# Reading an interface one substitution at a time: a small binder against a protein-disulfide reductase

The target is a protein-disulfide reductase from Bursaphelenchus, possibly just one domain of it. The binder is an 82-residue minibinder. Every structure and every binding outcome here is a prediction computed from modelled complexes, not a laboratory measurement.

Target sequence: MADLLKTAQLFRNDPKGPKQVASEELRGKVVGLFFAAKWNPTCVDFTDWLKHFYQLANKDKHQFEIVFISRDHSEKDMKEYLGKHGTWLYTPYGCKTVNSLFNRYTLKQIPQLMIVQKGGTPVVDDAIDVINDPKVDAPGLVAKWKNLTTE

Starting binder sequence: GVSFAELDRNLKEIIKLLEGGKLSDLDRVAKIVKKDPSTDVITLLTNFLDKYKKKAKRNGGKAKFLKIIAFLQRVIKEAKAQ

Structure prediction before any mutation:
């Protein structure tokens, strides 16, 4: 994953406060890009389920990482929304990385959870529906996504 | 385009009107969308379209929900054409 997010600033949404992390921490993990905003009630509803999925997927090993890319209209709104998130990563509000990623993928809709390879090519264009399945096997699904990556 | 403050007001009003689900409120939604056919408004309308499709499926195609679906499809199409 270093190639796509190589120059990005990444922060972990830690309960003790934001912790900057190097993009090398994504190495070896399945990466989901989470495009969302607090103003969108569908995003907020999905976030609760995504926290549960993230915990289950990472129960035995931290194999799945999420990077939140905000479409909020203020840093204040993004920070309030982060209070509802799990302990995954995010990009700073309004940074070059946010603009670059929205342009790169020509995103038409939020929420969207895109499972990407190291160079940024999606292996799953949108994982929301499969994650929302109440019968989902979180570790098994992440293992399936890992097997789709060729980088 | 509109300011972020106006966009936020528009999004909040659309949310209120569509969550209420009254057919009589749809003209107000259409007026807002015509003035603000932004990507965020279109995204919100698309989210509500999916929500009402699911409601209709669960409720045997209740006529009210089908009318809201048809309305949302029309205004999304019109907004994208602007």
């Amino acid at each position: 994953m270093a190639d796509l997010l190589k120059t990005a600033q990444l922060f972990r949404n830690d309960p003790k406060g934001p912790k900057q992390v190097a993009s090398e921490e994504l190495r070896g993990k399945v990466v989901g890009l989470f495009f969302a905003a607090k103003w969108n009630p569908t995003c907020v509803d999905f976030t609760d389920w995504l926290k549960h999925f993230y915990q289950l997927a990472n129960k035995d090993k931290h194999q799945f990482e999420i990077v939140f890319i905000s479409r909020d209209h203020s840093e204040k709104d993004m920070k309030e929304y982060l209070g509802k998130h799990g302990t995954w990563l995010y990009t700073p509000y309004g940074c070059k990385t946010v603009n670059s990623l929205f342009n790169r993928y020509t995103l038409k809709q939020i929420p969207q959870l895109m499972i990407v390879q190291k160079g940024g090519t999606p292996v799953v264009d949108d994982a929301i529906d499969v994650i929302n399945d109440p019968k989902v096997d979180a570790p098994g699904l992440v293992a399936k996504w890992k097997n789709l990556t060729t980088e | 385009g509109v300011s972020f403050a106006e966009l936020d007001r528009n999004l909040k009003e659309i949310i209120k009107l569509l969550e209420g689900g009254k057919l009589s409120d749809l003209d107000r939604v259409a007026k807002i969308v015509k003035k603000d056919p932004s990507t965020d408004v279109i995204t919100l309308l698309t989210n509500f379209l999916d929500k009402y499709k699911k409601k209709a499926k669960r409720n045997g195609g209740k006529a009210k929900f089908l009318k809201i679906i048809a309305f949302l499809q029309r205004v999304i199409k019109e907004a994208k054409a602007q």

The starting design meets the target through helices 1 and 3. On helix 1, Phe4, Leu7 and Asp8 rest against the target's His73, and Asp8 also hydrogen-bonds to it, though the target's like-charged Asp77 is close. Further along, Leu11 lies on the target's Trp39 and Ile15 on its Pro41. On helix 3, Asp40 lies on Trp39, forms a salt bridge with the target's Arg71 and hydrogen-bonds to His73. Thr43 and Asn47 reach the target's loop at 108–111, and Asn47 also contacts its Asn40 and Thr42.

Each trial changes the incumbent, the best design so far. Try to answer each problem before reading its solution.

## Trial 1: p.Leu7Tyr

Problem: Leu7, on helix 1, lies against the target's His73. Binding after p.Leu7Tyr: up, down or flat?

Solution: Down, by a large predicted margin; the incumbent stays. The model finds no reliable placement for the variant. Tyrosine is larger than leucine and carries a hydroxyl, so it may not fit the space beside His73.

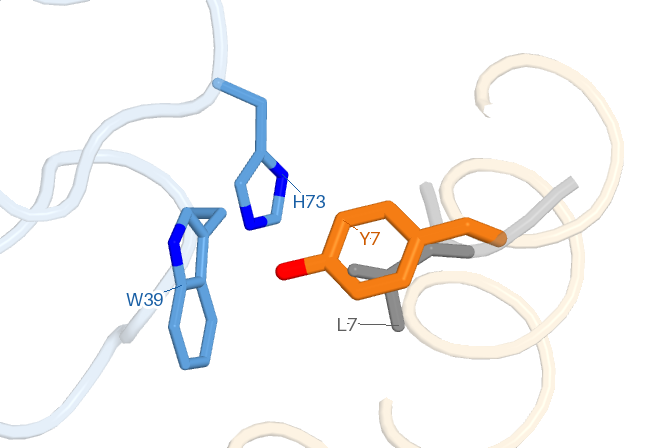
p.Leu7Tyr laid onto the earlier design's pose, near the target's Trp39 and His73 (old side chain gray, new one orange, target residues blue). Here and below, any dashes link polar atoms that lie close in one sampled model; some don't hold up in repeat predictions, and the text doesn't count them.

## Trial 2: p.Asp8Tyr

Problem: Asp8, on helix 1, hydrogen-bonds to the target's His73 and rests against it, with the target's acidic Asp77 nearby. Is p.Asp8Tyr deleterious to binding of the target?

Solution: Yes, strongly deleterious by prediction, so the incumbent is kept. No dependable pose emerges. The substitution relieves a like-charge pairing, but it also replaces a compact acid with a bulky aromatic, and that probably costs more.

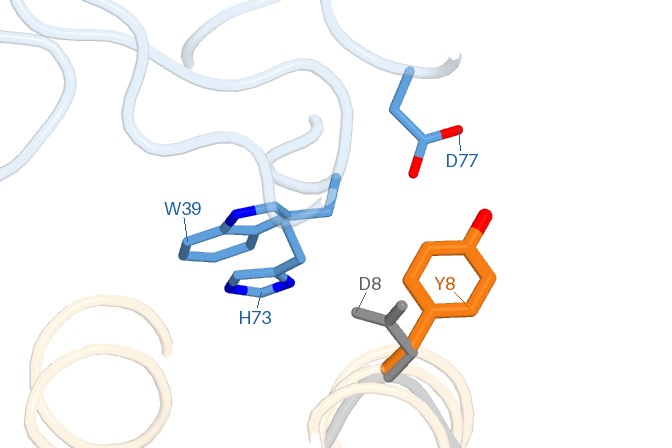
p.Asp8Tyr near the target's Trp39, His73 and Asp77.

## Trial 3: p.Ile15Met

Problem: Ile15, on helix 1, sits against the target's Pro41. Characterise the effect of p.Ile15Met on binding to the target.

Solution: Highly unfavourable: predicted binding suffers badly, and the incumbent stands. The modelled complex loses its well-defined arrangement. Both residues are hydrophobic, so greasiness alone is not enough here; methionine's longer, more flexible chain may suit the spot less well.

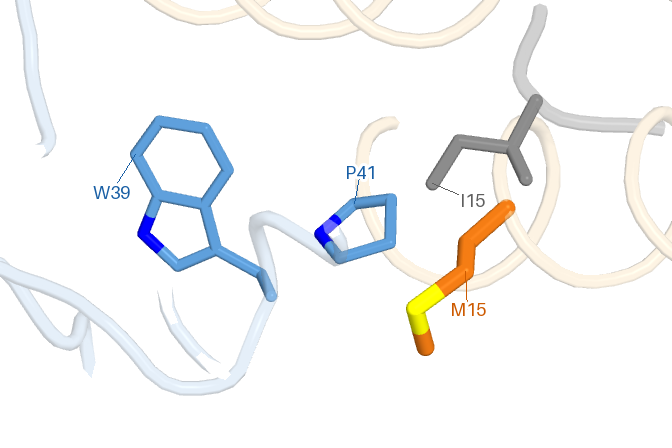
p.Ile15Met near the target's Trp39 and Pro41.

## Trial 4: p.Asp40Gln

Problem: Asp40, on helix 3, lies on the target's Trp39, forms a salt bridge with Arg71 and hydrogen-bonds to His73. Would p.Asp40Gln leave the binder binding the target any differently from the incumbent?

Solution: Yes, far more weakly, according to the prediction; the incumbent remains. The variant has no trustworthy pose. Glutamine is polar but uncharged, so it cannot form a salt bridge with Arg71, which is a likely part of the loss.

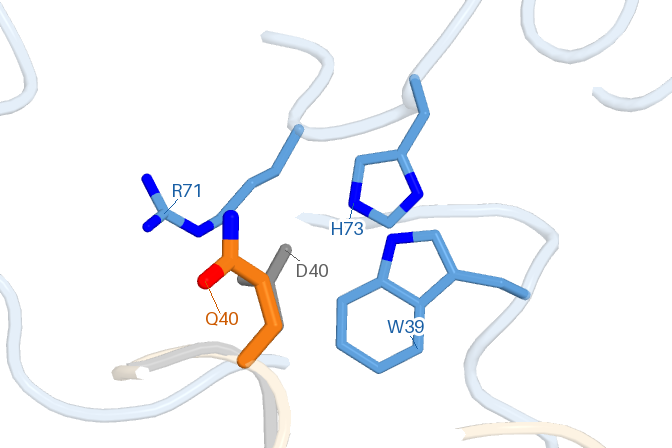
p.Asp40Gln laid onto the earlier design's pose, near the target's Trp39, Arg71 and His73.

## Trial 5: p.Phe4Asn

Problem: Phe4, near the start of helix 1, rests against the target's His73. Binding after p.Phe4Asn: up, down or flat?

Solution: Up, by prediction, and the variant becomes the new incumbent. Asn4 still lies against His73. The contact is the same in kind, so it does not explain the gain; perhaps a smaller, polar side chain simply suits this spot better than a large aromatic.

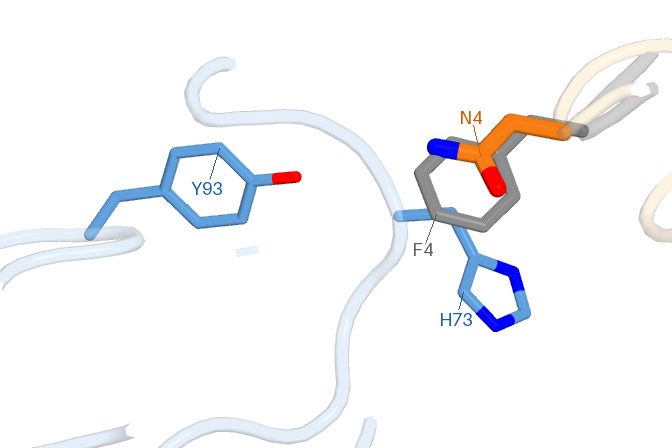
p.Phe4Asn near the target's His73 and Tyr93.

## Trial 6: p.Leu11Glu

Problem: Leu11, in the middle of the helix 1 contact surface, lies on the target's Trp39. Is p.Leu11Glu deleterious to binding of the target?

Solution: Yes, severely so in the prediction; the incumbent, with Asn4, is retained. The model no longer settles on one way of docking. A charged side chain is a poor replacement for a hydrophobic one against tryptophan, which plausibly accounts for the result.

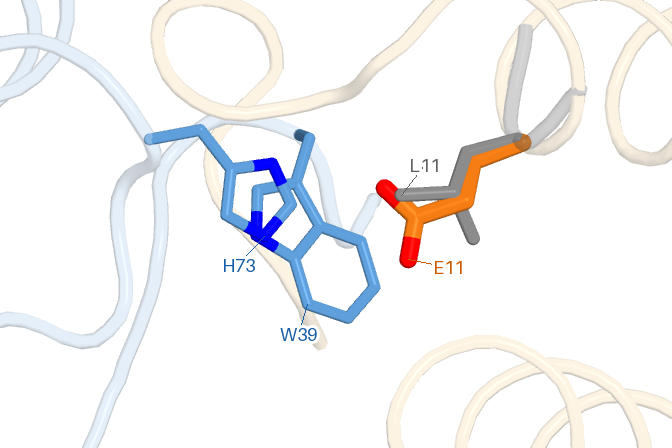
p.Leu11Glu laid onto the earlier design's pose, near the target's Trp39 and His73.

## Trial 7: p.Ile15Ser

Problem: Position 15 returns, with Ile15 still against the target's Pro41. Characterise the effect of p.Ile15Ser on binding to the target.

Solution: Unfavourable: predicted binding drops, and the incumbent stays. Ser15 only grazes the target's Trp39 and Pro41. Elsewhere, the binder's Lys12 gains a salt bridge with the target's Asp77 and Leu44 settles on Asn40, but Asn4 and Asp8 lose their contacts with His73 named above, apart from Asp8's packing, and Thr46 leaves Gln109. Serine is probably too small and polar to replace isoleucine.

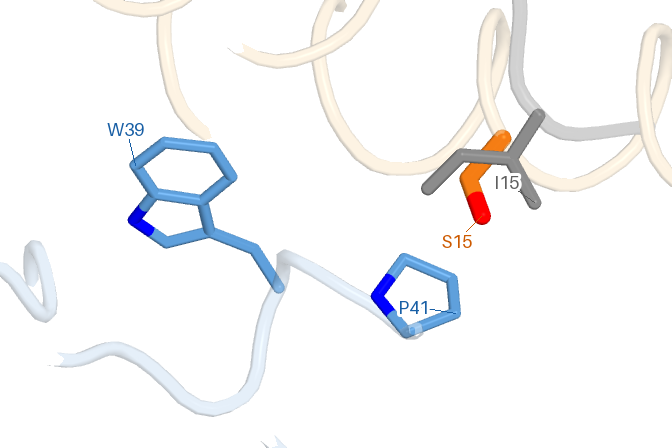
p.Ile15Ser near the target's Trp39 and Pro41.

## Trial 8: p.Lys12Ala

Problem: Lys12, on helix 1, has no lasting contact with the target in the incumbent. Would p.Lys12Ala leave the binder binding the target any differently from the incumbent?

Solution: Yes, more strongly, the model predicts, and the variant becomes the incumbent. Ala12 has no steady contact with the target either, so the contacts do not explain the improvement.

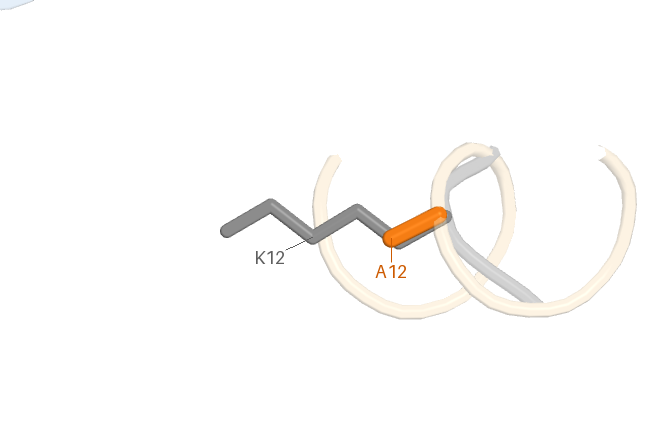
p.Lys12Ala, with no target residue close enough to be drawn.

## Trial 9: p.Glu19Asp

Problem: Glu19, further along helix 1, just brushes the target's Pro41. Binding after p.Glu19Asp: up, down or flat?

Solution: Flat, in the prediction; the incumbent is unchanged. Asp19 has no steady target contact, while the backbone of the binder's Thr43 gains a hydrogen bond to the target's Gln109. The substitution keeps the charge and gives up only a marginal touch, consistent with a small effect.

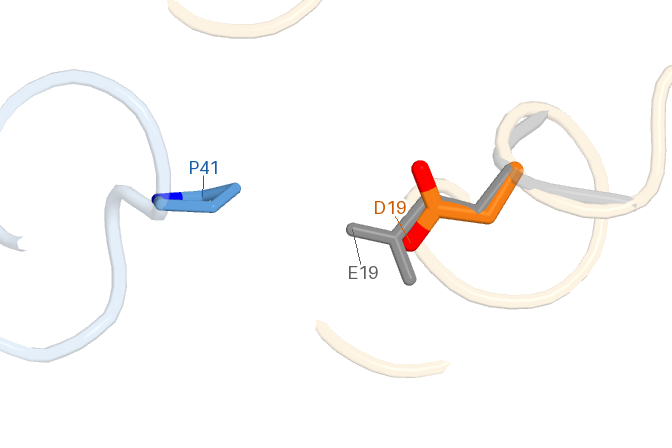
p.Glu19Asp near the target's Pro41.

## Trial 10: p.Leu44Pro

Problem: Leu44, on helix 3, skims the target's Trp39 and Pro41. Is p.Leu44Pro deleterious to binding of the target?

Solution: Yes, heavily deleterious by prediction, and the incumbent holds. The complex has no convincing pose. Proline disrupts helices, so the damage may come from a disturbed helix 3 rather than from the slight contact lost.

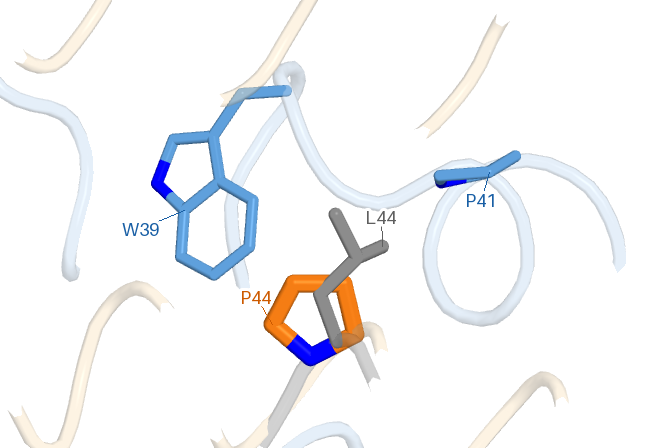
p.Leu44Pro laid onto the earlier design's pose, near the target's Trp39 and Pro41.

## Trial 11: p.Ile15Trp

Problem: Ile15 still lies against the target's Pro41. Characterise the effect of p.Ile15Trp on binding to the target.

Solution: Unfavourable: binding is predicted to weaken, and the incumbent stays. Yet Trp15 rests on both Trp39 and Pro41 of the target, and the binder's Leu44 and Phe48 also come to lie on Pro41. More contact does not bring better predicted binding here; the much larger side chain may fit only at a cost.

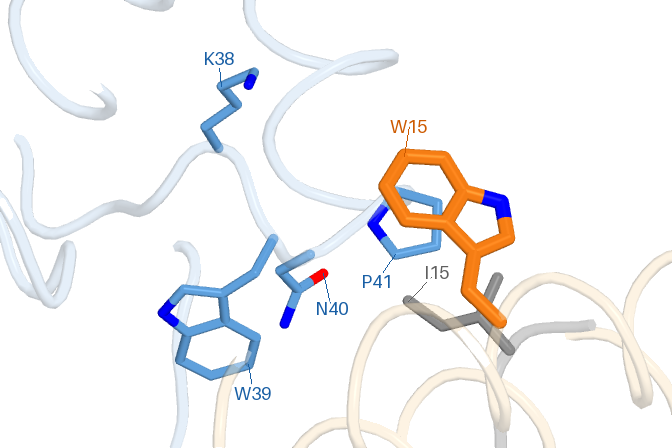
p.Ile15Trp near the target's Lys38, Trp39, Asn40 and Pro41.

## Trial 12: p.Leu44Phe

Problem: Leu44 lightly touches the target's Trp39 and Pro41. Would p.Leu44Phe leave the binder binding the target any differently from the incumbent?

Solution: Yes, much more weakly, by prediction; the incumbent is kept. Again no firm pose results. Phenylalanine is hydrophobic too, so its added bulk is the likelier problem.

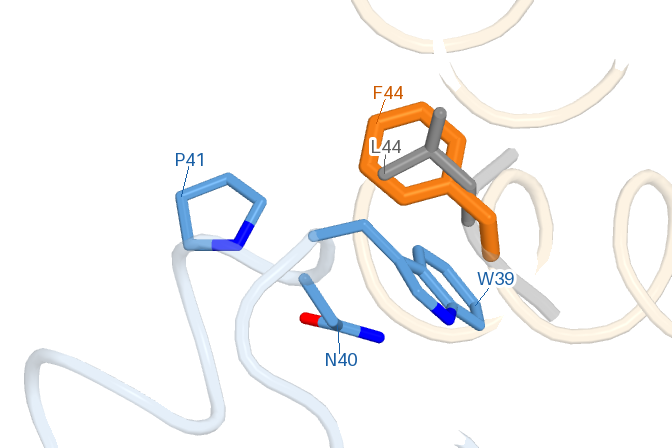
p.Leu44Phe laid onto the earlier design's pose, near the target's Trp39, Asn40 and Pro41.

## Trial 13: p.Leu11Glu, in the newer incumbent

Problem: The substitution from trial 6 is repeated, now alongside Asn4 and Ala12. Leu11 still lies on the target's Trp39. Binding after p.Leu11Glu: up, down or flat?

Solution: Down, and again the predicted drop is large; the incumbent stays. The model cannot place the variant with confidence. Removing the lysine at position 12 has not made a charge at position 11 acceptable, which fits a need for a hydrophobic side chain against Trp39.

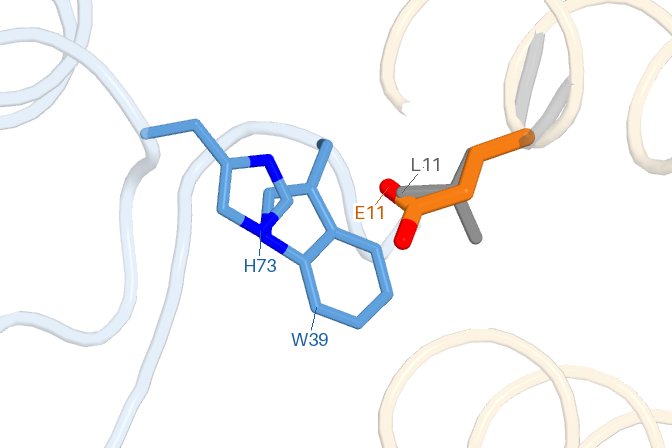
p.Leu11Glu laid onto the earlier design's pose, near the target's Trp39 and His73.

## Trial 14: p.Thr43Ile

Problem: Thr43, on helix 3, uses its side chain to hydrogen-bond to the backbone of the target's Lys108, and lies against Gln109 and Ile110. Is p.Thr43Ile deleterious to binding of the target?

Solution: No; it is predicted to be advantageous, and the variant becomes the incumbent. Ile43 rests on the target's Trp39, Arg71, Lys108 and Gln109, and its backbone hydrogen-bonds to Gln109. The wider hydrophobic contact probably outweighs the lost side-chain hydrogen bond.

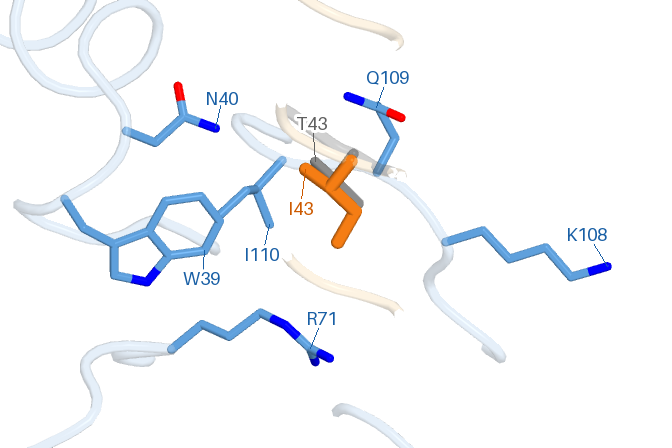
p.Thr43Ile near the target's Trp39, Asn40, Arg71, Lys108, Gln109 and Ile110.

## Trial 15: p.Leu7Thr

Problem: Leu7 lies against the target's His73, next to Asn4, whose side chain now hydrogen-bonds to the backbone of His73. Characterise the effect of p.Leu7Thr on binding to the target.

Solution: Unfavourable: predicted binding declines, and the incumbent stands. Thr7 makes only a glancing contact with His73, and Asn4 loses its hydrogen bond there. Threonine is smaller and more polar than leucine, which likely weakens the contact.

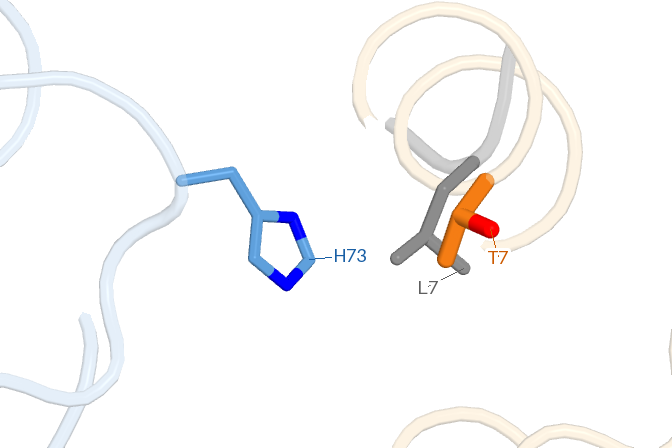
p.Leu7Thr near the target's His73.

## Trial 16: p.Leu11Val

Problem: Leu11 covers part of the target's Trp39. Would p.Leu11Val leave the binder binding the target any differently from the incumbent?

Solution: Yes, more weakly, the prediction says, so the incumbent remains. Val11 still rests on Trp39, but the binder's Ile43 no longer lies against Arg71. Valine is hydrophobic but shorter, so it probably fills the space less completely.

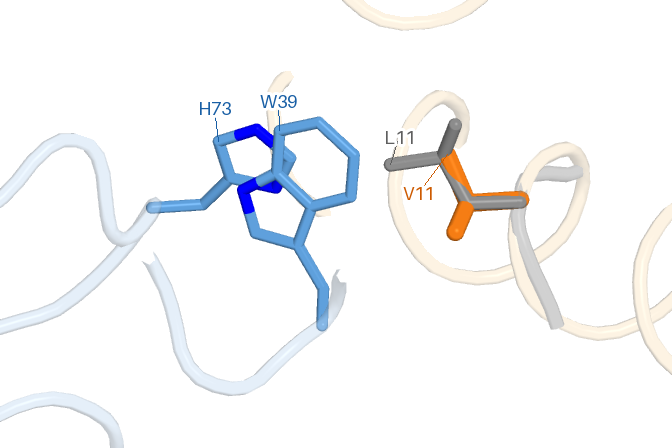
p.Leu11Val near the target's Trp39 and His73.

## Trial 17: p.Glu19Met

Problem: Glu19 has only a passing contact with the target's Pro41. Binding after p.Glu19Met: up, down or flat?

Solution: Flat, as predicted; the incumbent does not change. Met19 makes no steady contact with the target. Position 19 seems to lie too near the edge for either charge or greasiness to matter much.

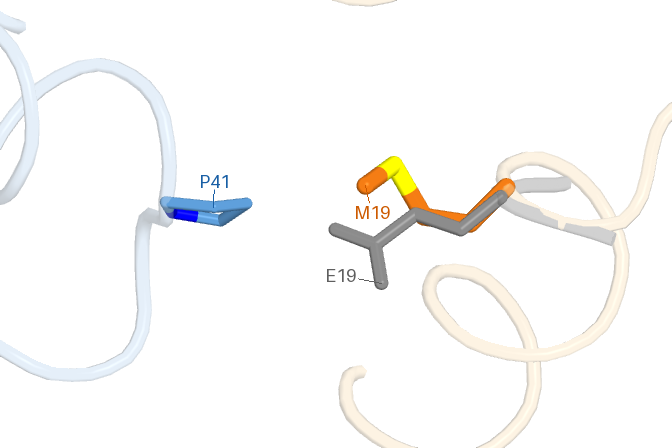
p.Glu19Met near the target's Pro41.

## Trial 18: p.Leu11Ala

Problem: Leu11 once more lies on the target's Trp39. Is p.Leu11Ala deleterious to binding of the target?

Solution: Yes, markedly deleterious in the prediction, and the incumbent stays. Ala11 hardly reaches Trp39. Alanine is hydrophobic but small, and the loss of size is the likely reason.

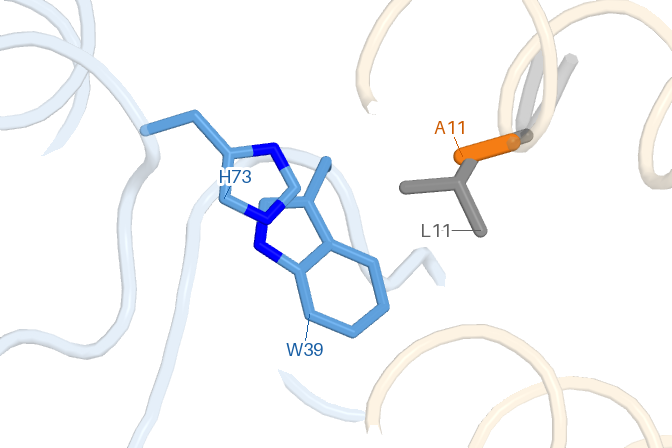
p.Leu11Ala near the target's Trp39 and His73.

## The final design

The last incumbent is the best design overall: the start plus p.Phe4Asn/p.Lys12Ala/p.Thr43Ile. Its predicted binding ranks far better than the start's, and its modelled interface is confident.

Final binder sequence: GVSNAELDRNLAEIIKLLEGGKLSDLDRVAKIVKKDPSTDVIILLTNFLDKYKKKAKRNGGKAKFLKIIAFLQRVIKEAKAQ

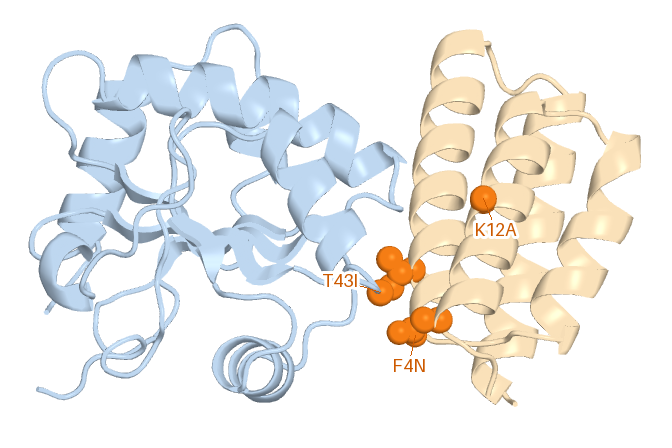
The whole final complex, with the target pale blue, the binder pale orange and the side chains that differ from the start shown as orange spheres.

## What this target wants from a binder

The predictions favor a hydrophobic stripe on helix 1. Leucine is the best residue tried at position 11, against the target's Trp39: valine is worse, and alanine and glutamate are far worse. Leucine also does best at 7, beside His73, where threonine and tyrosine both lose. At 15, against Pro41, isoleucine beats methionine, serine and tryptophan, so neither greasiness nor extra contact is enough by itself.

Around that stripe, selected polar groups help. Asparagine is favored over phenylalanine at 4. The acids at 8 and 40 are best kept on present evidence, though each was tested with only one replacement. Asp40 faces the target's Arg71, where a negative charge makes sense.

On helix 3, isoleucine is favored over threonine at 43, where it spans Trp39, Arg71 and the loop at 108–109. Leucine should stay at 44, since proline and phenylalanine both fare far worse. Asn47 contacts Asn40, Thr42 and Ile110 of the target but was never varied, so its importance is untested.

Away from steady contact, alanine is favored over lysine at 12 for reasons the contacts do not show, and position 19 tolerates both changes tried. What to avoid, then, is charge or lost size against Trp39, added bulk at 7, 15 or 44, and proline within helix 3.